The site on this Bacillaceae branched-chain amino acid aminotransferase poses a mixed chemical problem. Its strands and loops carry many acidic side chains, interspersed with exposed hydrophobic ones, so a binder has to cover nonpolar surface without leaving nearby carboxylates cut off from both water and polar partners. The binder considered here is a nanobody (VHH).

Target sequence: MERCEKETEELIKEETDDFLNQHITYLKKHKNEFIYLESKWFALIGVDAVSVEVDDVFGTYDVMLGLKLQKKYRSQIESYLDGSLKGESSYDLLFNGEDGLWDLNFTLNDHGDFDESQTMLTVYELIYDILFNLLQTVDES

Starting nanobody sequence: EVQLVESGGGVVQPGGSLRLSCVASRISPRLGSRAWYRQTPGNQRDWLATISRFGRTEYADSVKGRFTVSRDNAKNTVYLQMNSLRPEDTALYYCRDYRTDYWGQGTLVTVSS

In silico complex, binder last:
Amino acid sequence: MERCEKETEELIKEETDDFLNQHITYLKKHKNEFIYLESKWFALIGVDAVSVEVDDVFGTYDVMLGLKLQKKYRSQIESYLDGSLKGESSYDLLFNGEDGLWDLNFTLNDHGDFDESQTMLTVYELIYDILFNLLQTVDES
Amino acid sequence: EVQLVESGGGVVQPGGSLRLSCVASRISPRLGSRAWYRQTPGNQRDWLATISRFGRTEYADSVKGRFTVSRDNAKNTVYLQMNSLRPEDTALYYCRDYRTDYWGQGTLVTVSS
């Protein structure tokens, strides 16, 4: 996990595995930071540049990432997210023609398995599970 | 770096409407919640409305029902639709991005007969 500065996107520190035992509320106490989730596991399922931060105004835990999926899969991606996230205005999905990836942003707060008492590790595993199932579901359609 | 540019200000009669725009530079792919403020000479900036990156909105009581904030993330743009304008709405209107804490330069709205 890397701690990064929101405004500059520069690395503050590459954290050790001990940081995984921190509660996710660390990000509420350090709203100038975001966490970059380094993992070969994301790359293997076609996910790029996963990060987590707290919205400065609404206080939600937002996940931001790139998806390696063809543009034609918009409806399938939206159908999965609509079924997985409880609420209105829970995600934003744009195809970026410059890098050929989907820019996906969504809030963990609207997912039934998210709880603010969770550790960084539990949240990491939740994010991976959401994205793995998204990619598997879209590939099978 | 992020640059925010407001536009759409002008002179309008009481009861009229204006639509303001706040465009972020194309170099800023990560935008957060964005808000509209206004300021009259000698006063602090007053918060008017905020919109999340996902489209959730909040409004100050003074403008609720008259002003509507919206966004088009494909254009990196946030809008403020102002209806039923009153002389007391005369101000310099600013856009702010909370993720980067950048402000625009403002666009002037004048409501007078």

All complexes are computational models, and the binding outcomes drawn from them are predictions rather than measurements. Residues are numbered sequentially along each chain, not by an antibody scheme. Each mutant is built on, and compared with, the best design so far, called the baseline.

## Mutant 1: R53W

In the starting nanobody, R53 of CDR2 forms salt bridges with target E53 and D62 and lies against target N105. R53W is predicted to be a loss for binding. The tryptophan meets target D92 and N105, and binder L31 also reaches N105, but the salt bridges disappear. Binder F54 also loses target T107, and binder R56 its hydrogen bond to target S89. The added packing probably cannot repay these losses, and arginine stays.

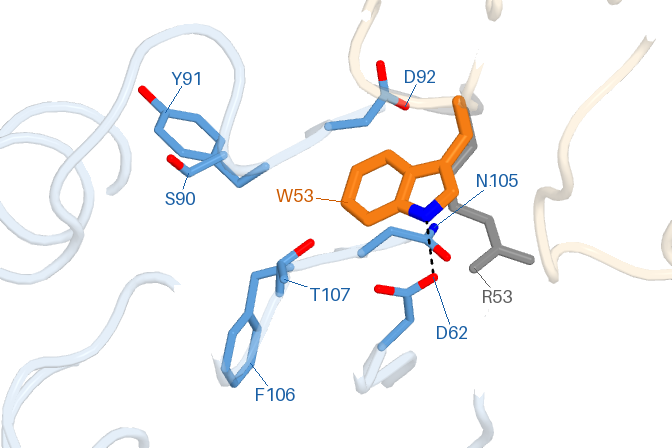
R53W, with the old side chain in gray, the new one in orange and target residues, including D62, D92 and N105, in blue. These views use one predicted model apiece and draw its polar contacts as dashes; the text goes by what most predictions agree on, which may be fewer bonds.

## Mutant 2: G55A

G55 of CDR2 only grazes target S89. Against the baseline, G55A is computed to be equivalent. Alanine makes the same marginal contact, suggesting room for a methyl group but little for it to do, and the change is not kept.

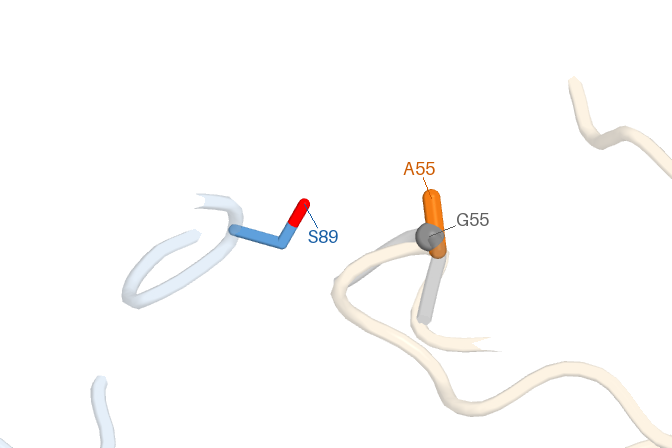
G55A beside target S89.

## Mutant 3: S52D

S52 of CDR2 rests against target F58. Once S52D is introduced, the modelled interaction remains about as strong. Aspartate keeps that contact; elsewhere, binder P29 gains target E9 and binder R30 gains target M64, while binder S33 loses target F58. A short side chain seems tolerable here even when charged, but the baseline is unchanged.

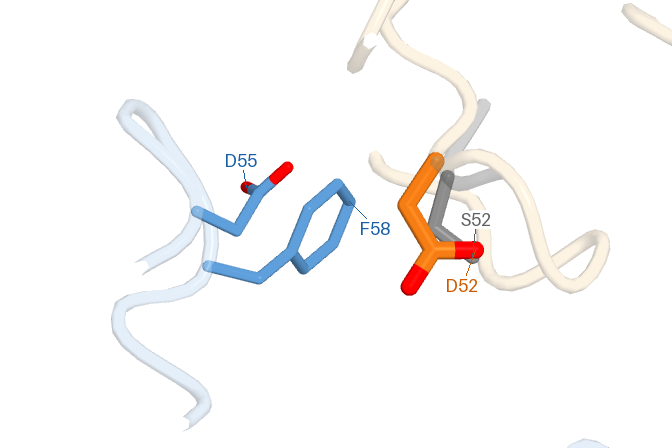
S52D near target D55 and F58.

## Mutant 4: S52Y

The same serine, next to target F58, now becomes tyrosine. The predicted affinity of S52Y falls far below the baseline. No reliable binding pose emerges, so new contacts cannot be assigned. The ring may be too large for the space, and serine is retained.

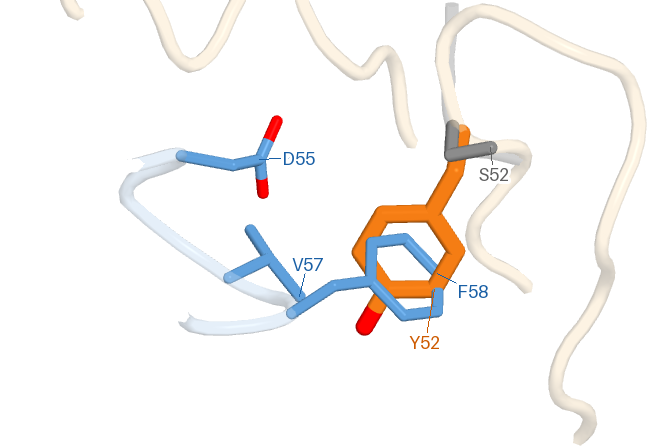
S52Y laid onto the earlier design's pose, with target D55, V57 and F58.

## Mutant 5: R99H

R99 of CDR3 forms salt bridges with target E9 and E53 and packs against target K6 and E53. R99H is predicted to be a heavy loss for binding. Histidine touches target K6 and hydrogen-bonds to its backbone, but both salt bridges vanish, and binder R53 leaves target N105. A shorter, mostly neutral side chain is probably unable to serve the two glutamates, and the change is dropped.

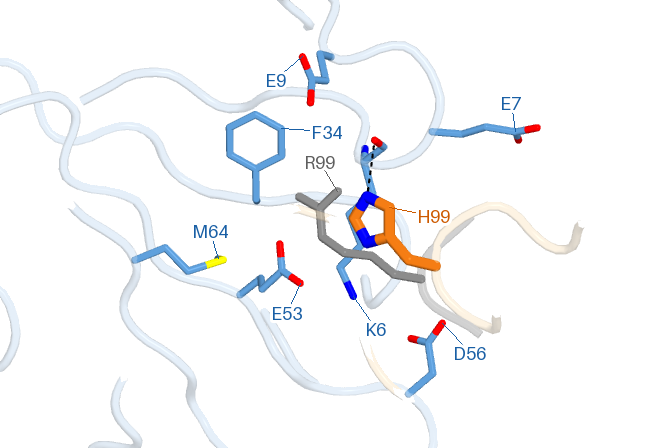
R99H among target residues including K6, E9 and E53.

## Mutant 6: S33Y/G55N

S33 of CDR1 hydrogen-bonds to target D55 and sits against target V57 and F58, while binder G55 skims target S89. Relative to the baseline, S33Y/G55N is computed to bind far worse and is discarded. The mutant cannot be placed on the target with confidence. Crowding by tyrosine at the closely engaged position 33 is plausible, although the two changes are not separated.

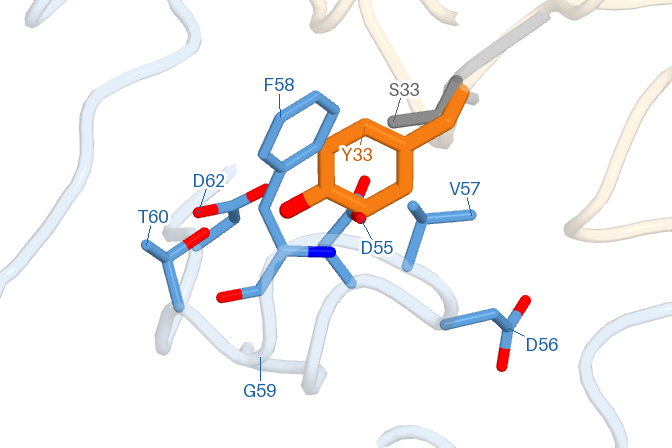
S33Y superposed on the earlier design's pose, near target D55, V57 and F58.

## Mutant 7: R56K

R56 of CDR2 lies against target F58, hydrogen-bonds to the backbone of target S89 and forms a salt bridge with target D110. With R56K in place, predicted binding is essentially unaltered. Lysine keeps only the F58 contact, and binder R30 gains target M64. The arginine's polar contacts may therefore contribute little net energy, or the new packing may offset them. The baseline keeps R56.

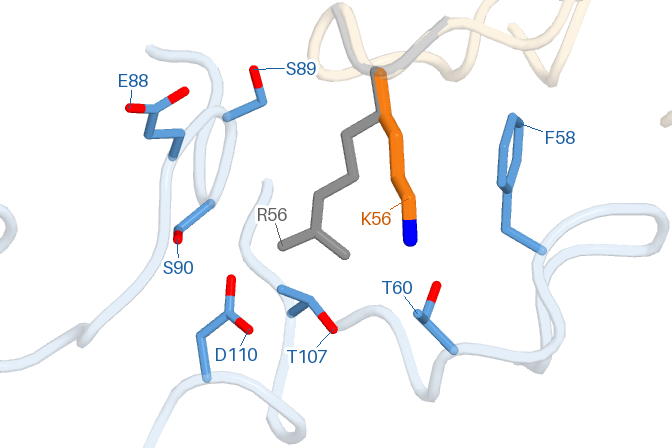
R56K with target residues including F58, S89 and D110.

## Mutant 8: F54V/T100S

F54 of CDR2 spreads over target D62, S89, S90, Y91, N105, F106 and T107, and its backbone hydrogen-bonds to S89. T100 of CDR3 only brushes target E7. The predicted affinity of F54V/T100S rises above the baseline, and both changes are carried forward.

Valine covers just target S89, S90, Y91 and N105, without the hydrogen bond, while binder S100 remains peripheral. This smaller set of contacts does not explain the gain. A compact side chain at position 54 may fit with less strain, but neither change can be credited alone.

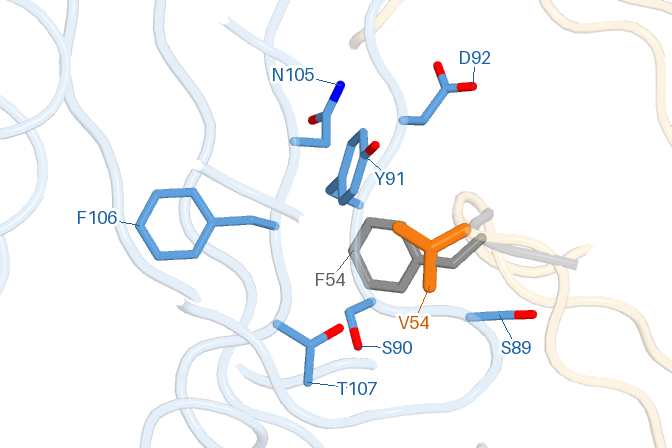
F54V against target residues including S89, S90, Y91 and N105.

## Mutant 9: I51L/S52N

In CDR2, I51 has only glancing contact with target F58, whereas S52 packs against it. I51L/S52N is a predicted loss against the new baseline and is not kept. Leucine and asparagine reproduce the earlier contacts, leaving the cause unclear; either might subtly disturb the loop.

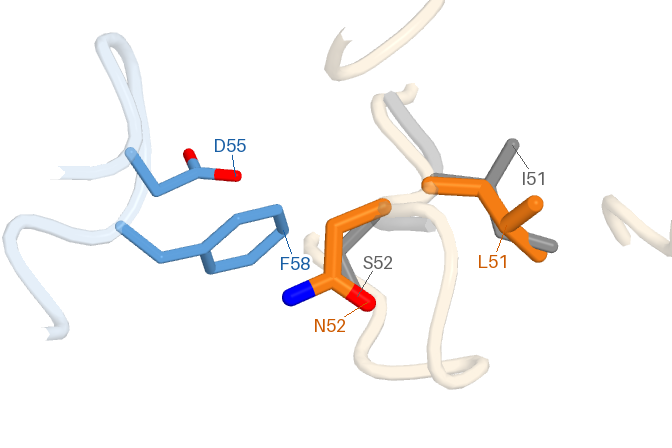
I51L/S52N near target D55 and F58.

## Mutant 10: S33P/Y98D

Binder S33 hydrogen-bonds to target D55 and touches target V57 and F58, and Y98 of CDR3 also leans on V57. Compared with the baseline, S33P/Y98D is computed to bind far worse. Proline touches D55 without the hydrogen bond and loses V57 and F58. Aspartate still meets V57, and binder R56 gains a hydrogen bond to target T107. Losing the serine's contacts and bringing a carboxylate to an acidic surface could both be costly, and neither change is retained.

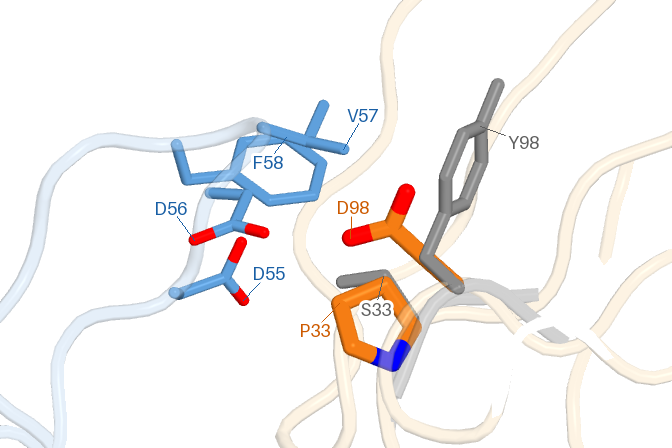
S33P/Y98D with target D55, D56, V57 and F58.

## Mutant 11: S52D/T57P

Binder S52 abuts target F58, which T57 of CDR2 scarcely reaches. Once S52D/T57P is introduced, the modelled interaction weakens, so the baseline stands. Both positions keep their contacts, but binder R56 comes away from F58. Because S52D alone is neutral on the earlier baseline, suspicion falls on the proline, which may distort the neighbouring backbone.

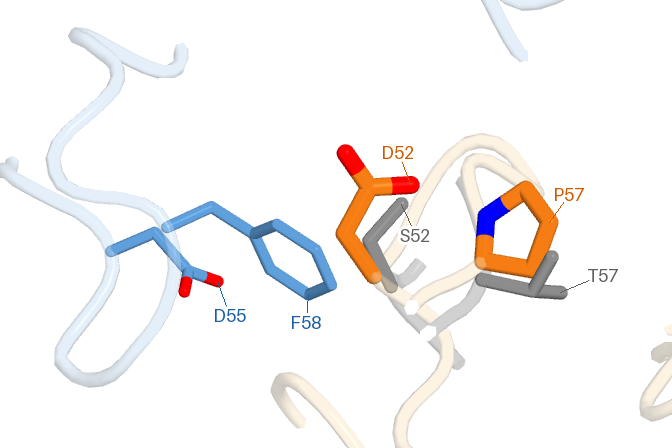
S52D/T57P near target D55 and F58.

## Mutant 12: T50N

T50 of CDR2 sits against target V57 and F58. The expected affinity of T50N climbs above the baseline, and this mutant takes its place. Asparagine touches the same residues, so the contacts do not account for the improvement. Its amide may better suit the edge of a hydrophobic patch in polar surroundings, although no new hydrogen bond to the target appears.

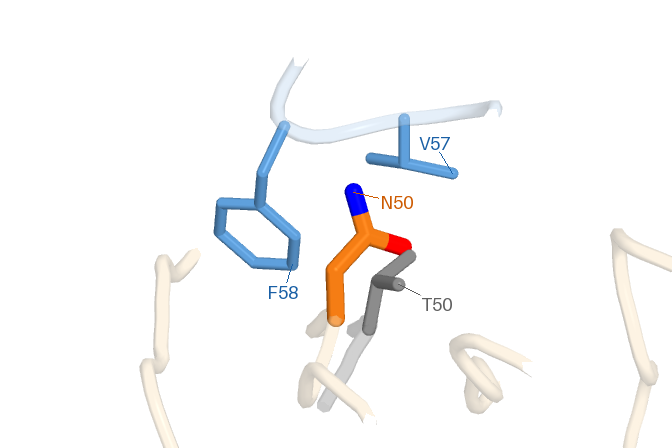
T50N against target V57 and F58.

## Mutant 13: S33P

Binder S33, hydrogen-bonded to target D55 and in contact with target V57 and F58, is now changed alone. S33P is predicted to be a setback for binding and is discarded. Proline touches D55 and V57 but loses the hydrogen bond and F58, while binder R30 gains target F34. This supports a role for the serine hydroxyl. The larger drop in mutant 10 suggests an additional cost from Y98D, though the baselines differ.

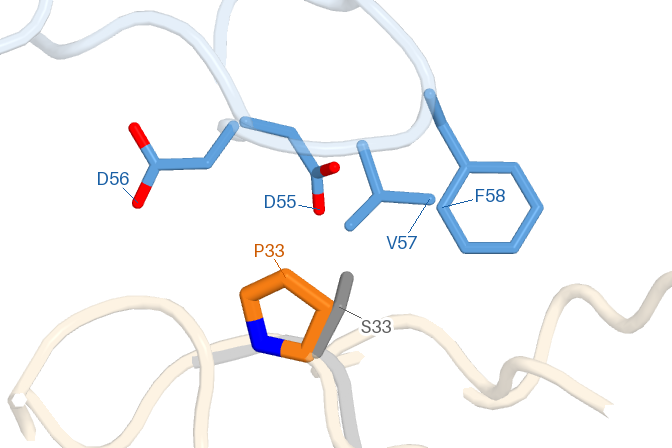
S33P with target D55, D56, V57 and F58.

## Mutant 14: S100A

S100 of CDR3 lies at the fringe of the interface, just reaching target E7. Against the baseline, S100A is computed to be about equal. Alanine is similarly peripheral, so the hydroxyl here appears to matter little, and serine remains.

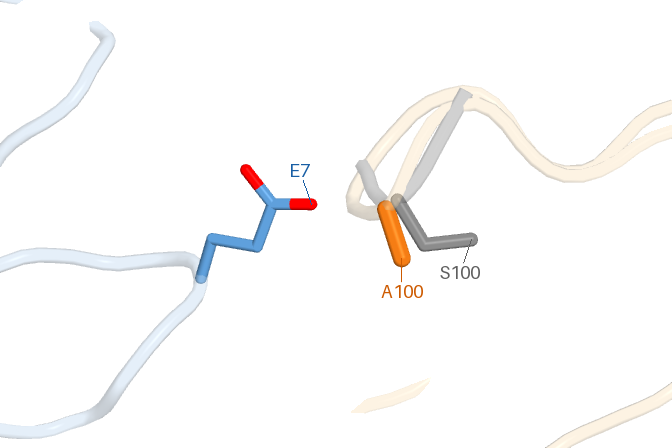
S100A beside target E7.

## Mutant 15: P29S

P29 of CDR1 makes no consistent contact with the target. With P29S in place, the predicted interaction strengthens, and the change joins the baseline. Serine settles against target E9, and binder R30 trades its packing on E9 for a backbone hydrogen bond to it. Releasing the proline's constraint probably lets CDR1 approach this glutamate more favorably.

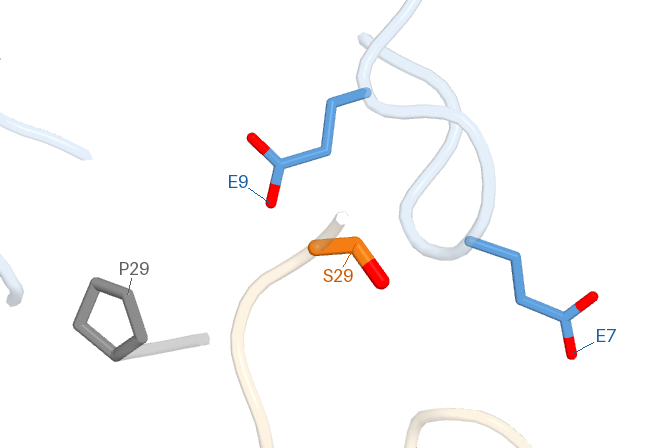
P29S near target E7 and E9, with the old binder laid onto the new pose.

## Mutant 16: T57V/Y98R

Binder T57 grazes target F58, and binder Y98 rests on target V57. The predicted affinity of T57V/Y98R sinks far below the baseline, and the pair is dropped. Both local contacts persist, but binder S29 leaves target E9. Binder R30 reverts from its backbone hydrogen bond to packing on E9 and loses target M64. Arginine may replace the aromatic ring poorly, despite the acidic surroundings, but its effect cannot be separated from that of T57V.

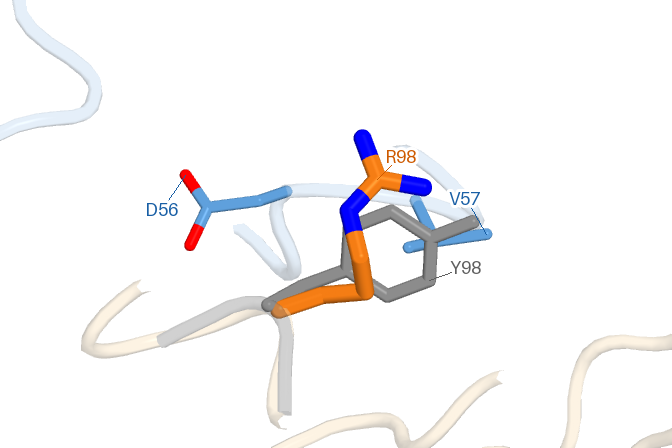
Y98R near target D56 and V57.

## Mutant 17: E58V

E58 of CDR2 lies along target F58. E58V is predicted to be a severe loss for binding and is not adopted. Valine still touches F58, and binder R56 gains a hydrogen bond to the backbone of target S89, but target E9 loses both its contact with binder S29 and its bond to the backbone of binder R30. The short, branched side chain may shift the nanobody's seating enough to disturb CDR1.

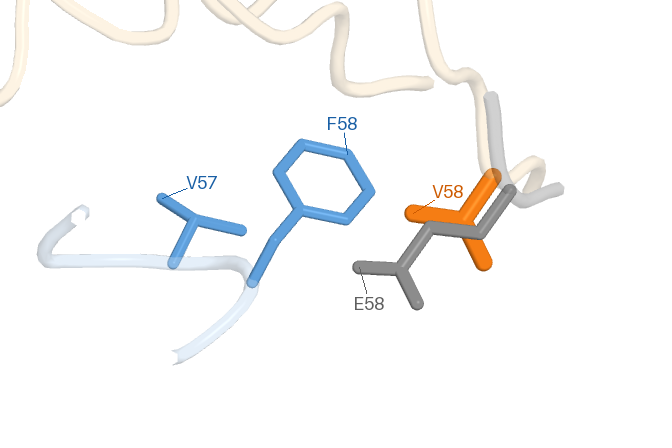
E58V near target V57 and F58.

## The resulting design

The best design overall is mutant 15, which carries P29S/T50N/F54V/T100S. It is predicted to bind far better than the starting nanobody, and its interface is modelled with confidence.

Final sequence: EVQLVESGGGVVQPGGSLRLSCVASRISSRLGSRAWYRQTPGNQRDWLANISRVGRTEYADSVKGRFTVSRDNAKNTVYLQMNSLRPEDTALYYCRDYRSDYWGQGTLVTVSS

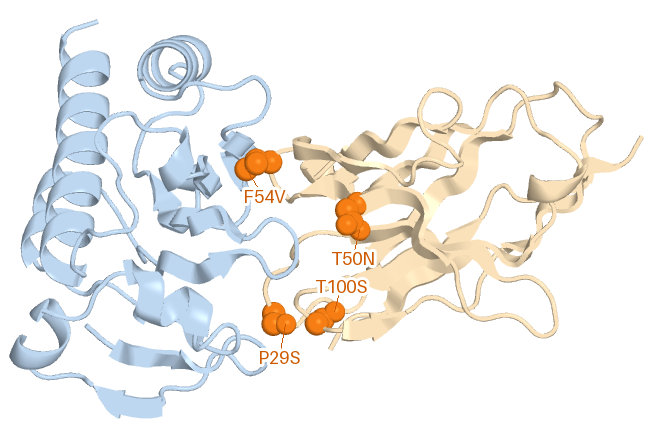
The final complex, with the target in pale blue, the binder in pale orange and side chains that differ from the start as orange spheres.

## What the target asks of a binder

The predictions favor arginine at binder position 99, where it pairs with target E9 and E53. Binder R30 also pairs with E9, and serine is preferred to proline beside it at position 29. Arginine is favored over tryptophan at position 53, although its starting salt bridges are absent from the final model. At position 56, lysine serves about as well as arginine.

Around target V57 and F58, the favored binder residues are S33, N50, S52, R56, E58 and Y98. Position 33 appears to need a small hydrogen-bond donor for target D55, and position 52 a short side chain. Binder V54, favored together with S100, covers the patch around target Y91 and N105. Framework N73 and A74 add contacts with target D92 and L94, though their importance is untested.

The predictions disfavor tyrosine at binder position 52, proline at 33, valine at 58 and histidine at 99, as well as the paired changes that replace Y98 or T57, place tyrosine at 33, or combine I51L with S52N. Overall, they favor well-placed charges and close-fitting polar side chains over added bulk or hydrophobicity.